# A minibinder against an ABM domain-containing protein

The starting design is a helical minibinder of 68 residues, set against the helices, loops and strand edge of an ABM domain-containing protein from Aspergillaceae.

Target: MGESQEQLQCAIVYPRAGKADRLKEIMNGIIASMQENEPNALQYQVFFGSRPGGEPIMIVLEKYKNQEALHQHRQNPKLAELRRVATEESLFAHSPEIIPLSMLGQVQRP

Starting design: QELSEEEMKELFQLVEKFSQIFREKGSEELYSAFSEALKNPDFAAKKKEFLRLLYFEDEEVYEAIRSR

Here is the predicted structure of the unmutated complex.
């Protein structure tokens, strides 16, 4: 039942000051890998911004065809690389938050 | 408040420790170790950050704790 339903989630990542450009490099690698290897990842939108105090923030909005596609995404070697580099290079100022989402609704125009 | 590089390294080390307990000894020993760690006020104060990092690093281990 749940395996047939689209999976939406948001990742909120808190880059340490001075690490946002390094994180962009890693995320570009993830995006390229997903384009080639994850046809059932339907959307993967990566945004960089700044909080009111100037702290960097990265937000990822994600949509997967079903639970299996999400599970396969979590097995992507490029995500394992991100986890390793985040430790080795002190990329994060806080633990990332990964938040499953249910859509309330949307406005979408042609 | 931002965590220091040392505090984040400690959280990563804790996540690795608990993930290894789960892999070697299973969910009962994992939960027992987590419950014992919560008796330390310093760990208890970082519980939220630890669980978020655990979910990021190893979702299966997080779910094993959460199911209890």
């Amino acid at each position: 039942m749940g395996e047939s339903q689209e999976q939406l989630q948001c990742a909120i990542v808190y880059p340490r000051a001075g690490k946002a450009d390094r994180l962009k490099e890693i995320m570009n690698g993830i995006i390229a890998s997903m384009q080639e290897n994850e046809p059932n990842a339907l959307q993967y939108q990566v945004f960089f911004g700044s909080r009111p105090g100037g702290e960097p923030i990265m937000i990822v909005l994600e949509k997967y065809k079903n639970q299996e596609a999400l599970h396969q995404h979590r097995q992507n070697p490029k995500l394992a690389e991100l986890r390793r580099v985040a430790t080795e290079e002190s990329l994060f100022a806080h633990s990332p938050e990964i938040i499953p989402l249910s859509m309330l609704g949307q406005v979408q125009r042609p | 408040q931002e965590l220091s590089e040392e505090e984040m390294k400690e959280l990563f080390q804790l996540v690795e420790k608990f993930s290894q307990i789960f892999r070697e000894k299973g969910s009962e020993e994992l939960y027992s170790a987590f419950s014992e760690a919560l008796k330390n006020p310093d760990f208890a104060a970082k519980k939220k950050e630890f669980l978020r990092l655990l979910y990021f690093e190893d979702e299966e281990v997080y779910e094993a704790i959460r199911s209890r």

All structures and outcomes here are computed predictions, untested by experiment.

Near the binder's N-terminus, L3 forms backbone hydrogen bonds with target R16 and A93. From helix 1, M8 rests against target F92 and H94, and F12 against target A86 and T87. On helix 3, E49 hydrogen-bonds to target H94 and S95, R52 forms a salt bridge with target E97, and F56 nestles among target L82, R83, F92 and P96. On helix 4, E59 pairs with target R74.

Each trial is compared with the working design, the best so far. Edits are always to the binder, and target residues are identified as such.

## Helices 3 and 4 along the strand edge

What does E49I/R52L do to the starting design? It is predicted to impair binding severely. The variant cannot be placed reliably on the target, so its contacts are unknown. Both edits put hydrocarbon where a charged group was: isoleucine cannot make E49's side-chain hydrogen bonds to target H94 and S95, and leucine cannot form a salt bridge with target E97. Either loss could contribute.

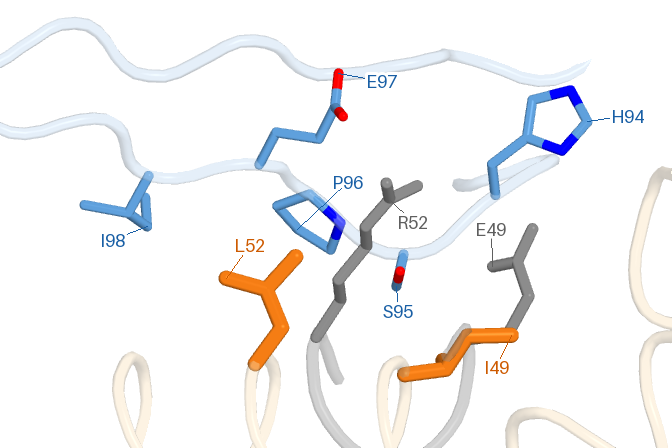
R52L and E49I beside target residues H94 to I98, with old side chains gray, new ones orange and target residues blue. Here and below, any dashes link polar atoms that lie close in one sampled model; a bond that most other predictions lack is treated as absent in the text.

How does R52Y/E59A fare? This pair is predicted to improve binding. Y52 still lies against target E97, and A59 against target R74, but both salt bridges are gone. Exposed charge pairs often yield little because water competes for them, which may explain why these can be spared. Both edits enter the working design.

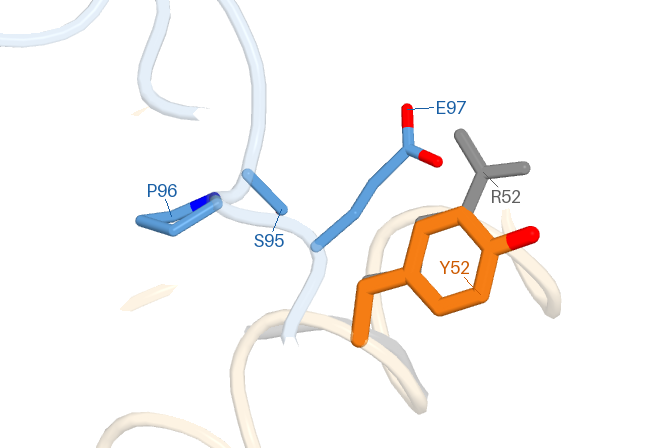
R52Y beside target S95, P96 and E97.

## The N-terminal segment and the target's loops

What follows from L3M/E5K/E49D/Y52M? The model predicts impaired binding. M3 keeps the backbone bonds to target R16 and A93, K5 stays against target R16 and S90, and M52 meets target S95 and E97. The shorter D49, however, retains only a backbone bond to target S95. E2 gains a salt bridge with target R16, while M8 loses target F92. Aspartate's limited reach is a plausible cause, though it is not isolated.

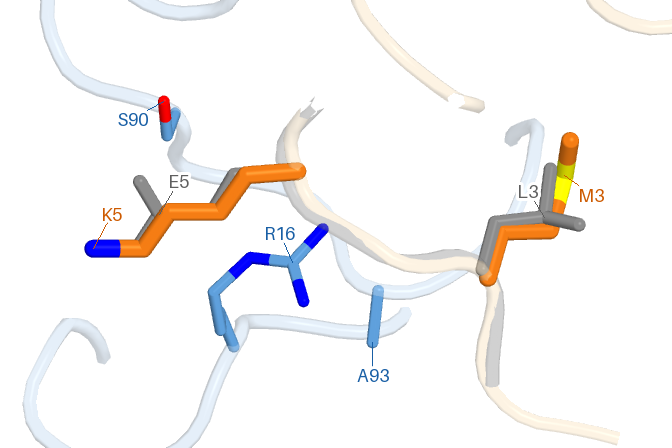
L3M and E5K with target R16, S90 and A93.

And L3R/F12L/E49D/A59L? A large impairment of binding is predicted, with no dependable pose. Besides shortening the acid at 49, this trial removes the ring of F12, which in the working design touches target A86, T87 and F92. Leucine may cover that patch less well, but the edits on the N-terminal loop and helix 4 could also matter.

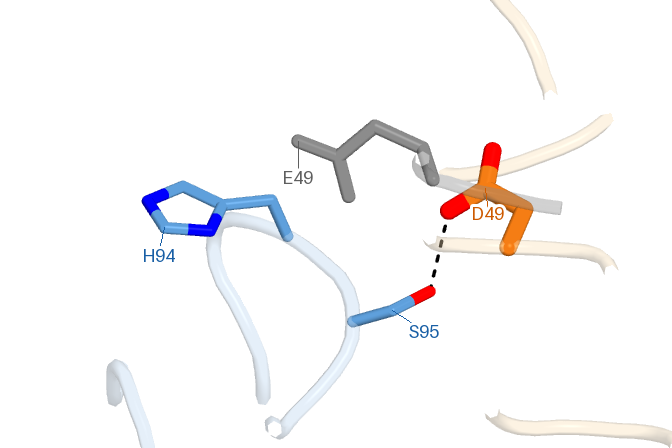
E49D next to target H94 and S95.

Where does E5D/L53A lead? It is predicted to impair binding greatly, and the model finds no convincing placement. E5 lay against target R16 and S90, whereas L53 only grazed target S95 and P96. Both side chains shrink, and aspartate is less favorable in a helix than glutamate, but the earlier contacts do not clearly account for so large an effect.

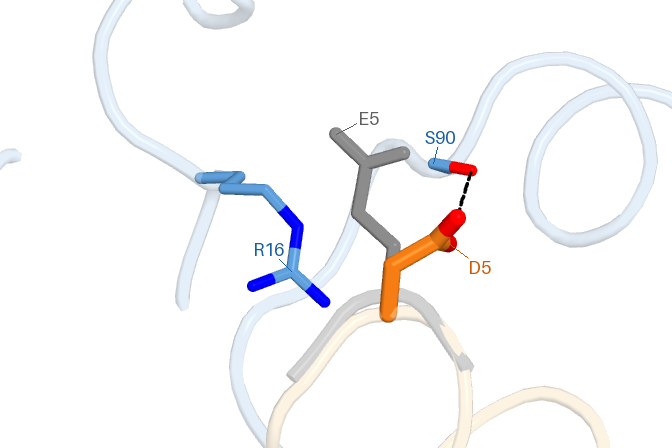
E5D near target R16 and S90.

What comes of E2P/A59Y? Binding is predicted to improve. P2 only brushes target A93 and H94, where E2 had rested on the alanine, but neighboring Q1 gains a backbone hydrogen bond to target H94. Proline restricts the backbone and may help position this end of the chain. Y59 offers target R74 a broad aromatic surface, a common partner for arginine, while Y55 loses a hydrogen bond to that residue. Both edits are carried forward, their separate contributions unknown.

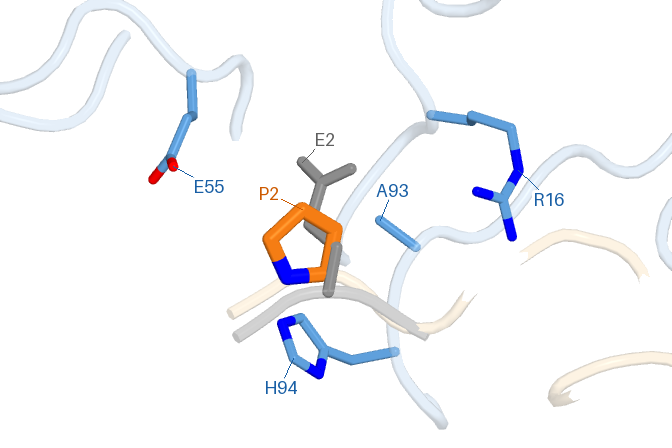
E2P among target R16, E55, A93 and H94.

## Helix 3 and the surface around target R83

What is the effect of F12I/E49Q/F56V/E57A? The set is predicted to impair binding sharply, and no trustworthy pose emerges. F56 had touched target L82, R83, F92, P96 and I98, a span that valine is probably too small to fill. The ring at 12, the charge at 49 and most of the side chain that met target R83 from 57 disappear too, so no one edit can be blamed.

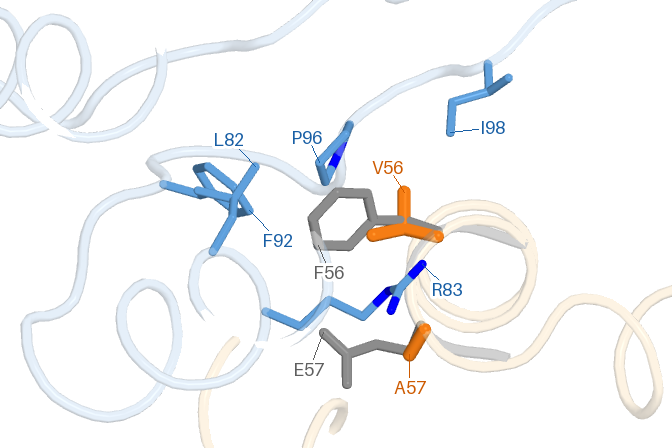
F56V and E57A laid onto the earlier design's pose, with target L82, R83, F92, P96 and I98.

How about K46L/Y55N/E57M/Y59S? Here the prediction is heavily impaired binding, with the binder's position unresolved. K46 had no stable target contact, while Y55 lay against target I98, E57 against target R83 and Y59 against target R74. Removing both tyrosine rings together may leave too little surface at this end of the interface, although an indirect effect of K46L is also possible.

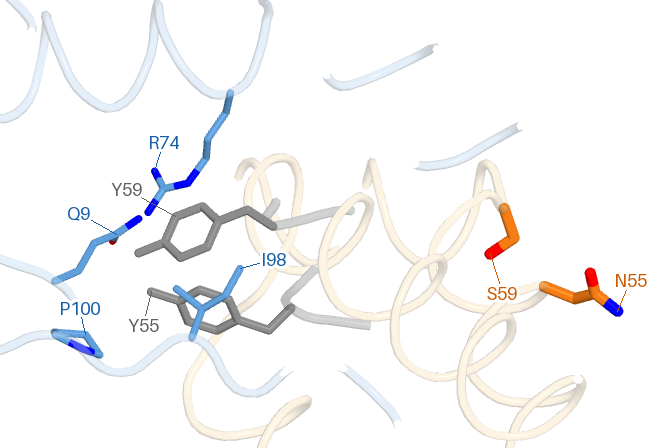
Y55N and Y59S overlaid on the earlier design's pose, near target Q9, R74, I98 and P100.

What happens with P2A/K9I/L53Y/E57Y? It is predicted to impair binding substantially. A2 is as peripheral as the proline was, and I9 loses K9's faint contact with target S90. Y53 adds a hydrogen bond to target T87 and reaches target P96 as well as S95, while Y57 stays on target R83. Elsewhere, M8 loses target F92, F12 loses target A86, and E49 loses its hydrogen bond to target H94. The added bulk may shift the binder, so that new contacts come at the expense of established ones.

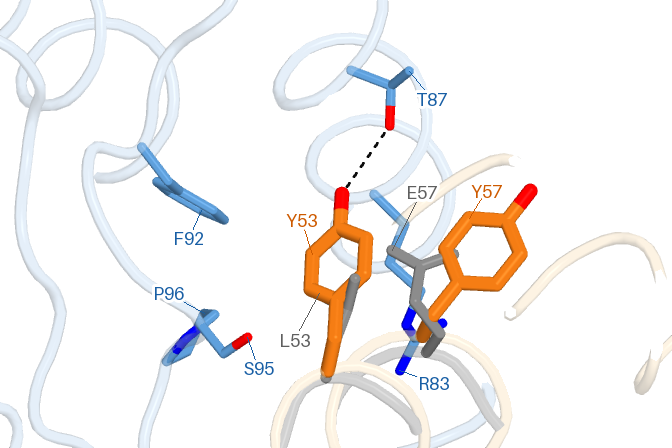
L53Y and E57Y with target R83, T87, F92, S95 and P96.

## Helix 3 beside target residues 94 to 98

How does E7Q/Y52N/Y55N/S67D compare? It is predicted to improve binding. Positions 7 and 67 make no lasting target contact before or after, and N52 only skims target S95 to E97, where Y52 had leaned on the glutamate. N55 exchanges the ring's contact with target I98 for a hydrogen bond to that residue's backbone. A small amide suits an exposed strand edge, so this bond may explain the gain. Y55N also appeared in the heavily impaired variant with Y59S, so its value may depend on the accompanying edits. All four edits join the working design.

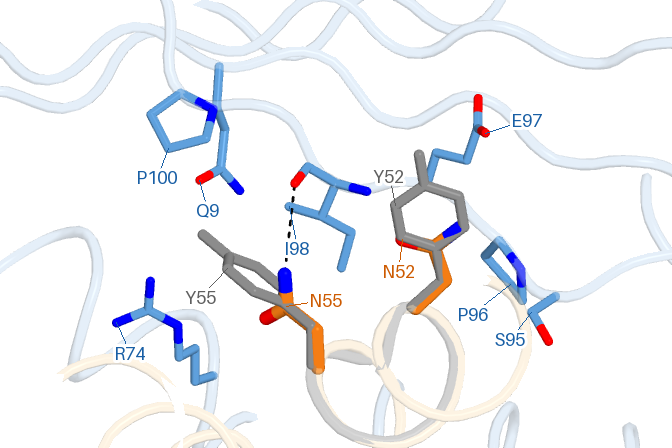
Y52N and Y55N along target S95 to I98, with target Q9, R74 and P100.

What does E5L/E49D bring? Impaired binding is predicted. L5 keeps target R16 but not S90. D49 still hydrogen-bonds to target S95, as N52 now does, but it no longer reaches target H94. Q1 and M8 also lose that histidine, and L53 leaves target S95. The pattern suggests a loosened hold on this loop, to which either edit could contribute.

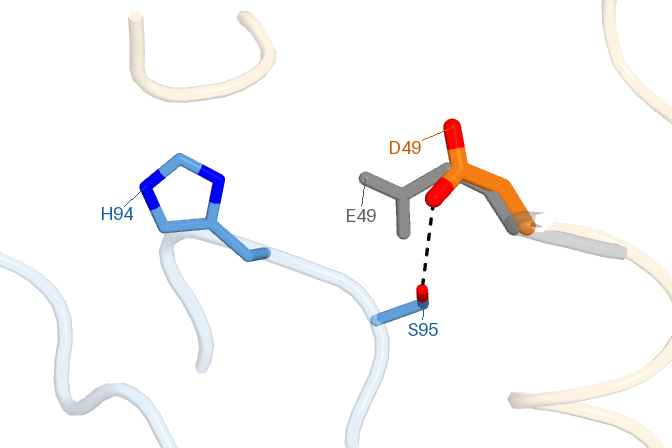
E49D beside target H94 and S95.

What about E5L/N55M/F56Q/E57D? These edits are predicted to impair binding drastically, leaving no credible model of the complex. Methionine lacks the amide that bonded to the backbone of target I98, and glutamine puts a polar group where F56 occupied a largely nonpolar patch. Both are plausible costs, inseparable here from the edits facing target R16 and R83.

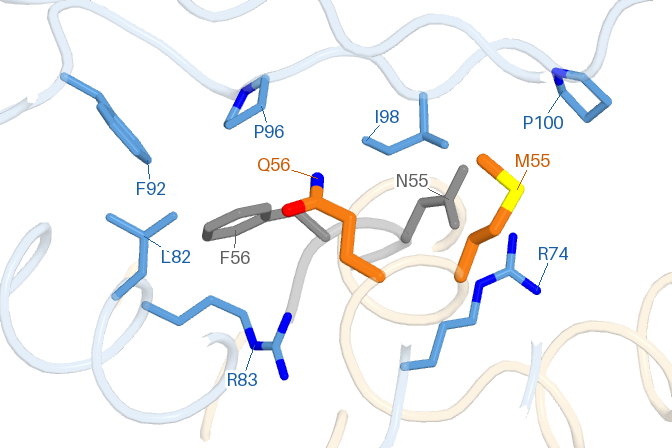
F56Q and N55M with target R74, L82, R83, F92, P96, I98 and P100.

## The interface rim near the target's arginines

Where does S4T/Q20R/E57M/Y59Q stand? It is predicted to leave binding essentially unchanged. T4, like the serine, barely reaches target R16, and position 20 stays off the interface. M57 lies against target R83 as E57 did, and Q59 keeps contact with target R74 while adding a hydrogen bond. Neither an acid at 57 nor a ring at 59 therefore seems essential. The working design stays as it is.

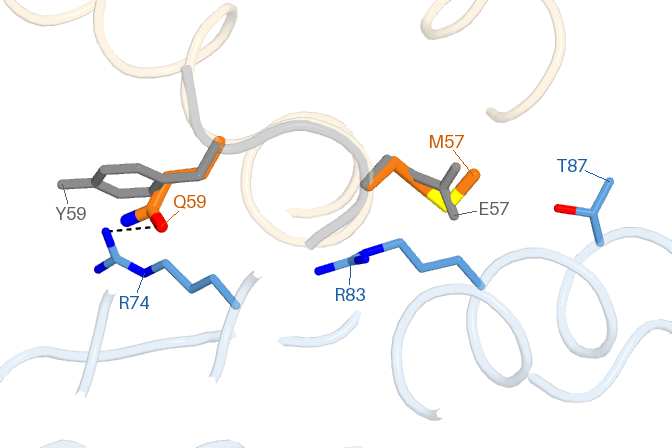
E57M and Y59Q with target R74, R83 and T87.

## Helix 3 from position 49 to 57

What results from L53M/N55G? The pair is predicted to impair binding strongly. M53 touches target P96 in addition to S95, but G55 has no side chain to bond with the backbone of target I98 and hardly meets it. M8 also loses target F92, and E49 no longer rests against target H94. Glycine tends to destabilize helices, which may compound the missing bond, though L53M cannot be excluded as a cause.

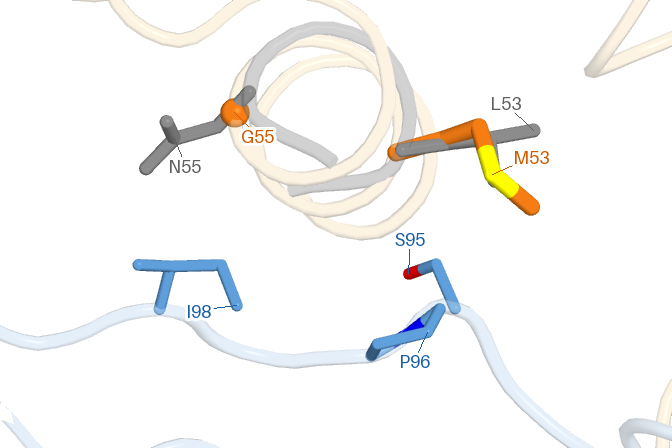
L53M and N55G beside target S95, P96 and I98.

How does the design respond to E49N/E57Y? Its binding is predicted to be impaired. N49, shorter and uncharged, keeps just a backbone bond to target S95. Y57 only grazes target R83 and T87, where E57 sat against the arginine. F12 gains target F92, but L53 loses target S95 and F56 loses target I98, suggesting that helix 3 is less well seated.

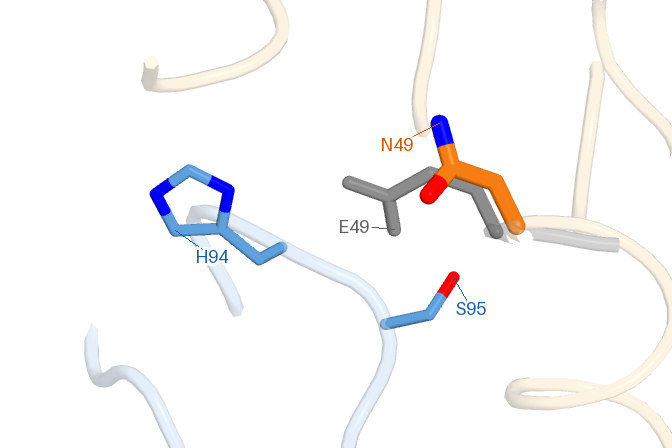
E49N near target H94 and S95.

What is the outcome of E49Q/N55Y? It is predicted to impair binding. Q49 has glutamate's length and preserves the hydrogen bonds to target S95, yet loses target H94, which suggests that charge matters as well as reach. Y55 returns to lying against target I98 without the backbone bond, and L53 loses target S95. Either edit could account for the decline.

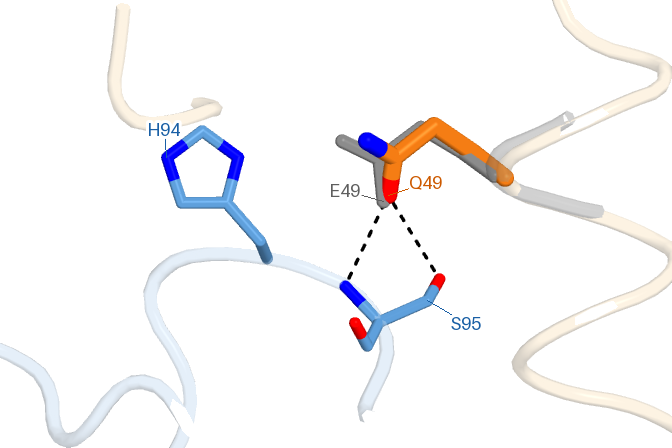
E49Q with target H94 and S95.

## The whole interface

The best design carries E2P/E7Q/R52N/Y55N/E59Y/S67D relative to the start. It is predicted to improve binding greatly, and its interface is modelled with confidence.

Final design: QPLSEEQMKELFQLVEKFSQIFREKGSEELYSAFSEALKNPDFAAKKKEFLNLLNFEDYEVYEAIRDR

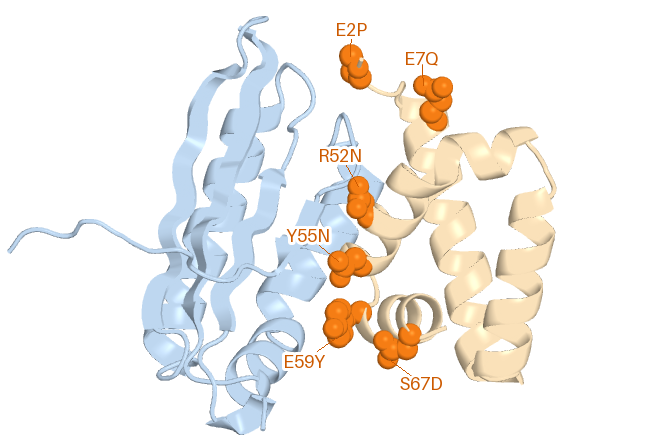
The final complex, with the target pale blue, the binder pale orange and side chains that differ from the start as orange spheres.

The predictions favor a nonpolar center bordered by well-placed hydrogen bonds, although edits always came in groups and single-position preferences remain inferences. The center is F56, against target L82, R83, F92, P96 and I98, supported by M8 on target F92 and H94 and by F12 on target A86 and T87. Every variant replacing either phenylalanine is predicted to bind far worse.

Around it, the predictions favor glutamate at 49, long enough to engage both target H94 and S95, and asparagine at 55, bonding to the backbone of target I98. Q1 and L3 hold the target's loops through their backbones. E5 and L53 are best retained, since every variant altering them ranks lower. The rim is more permissive: glutamate or methionine serves at 57, tyrosine or glutamine at 59, and the original salt bridges to target E97 and R74 appear dispensable.

The changes to avoid, on these predictions, are shortening or neutralizing E49, shrinking the phenylalanines or making F56 polar, putting glycine at 55, and crowding 53 and 57 with tyrosines.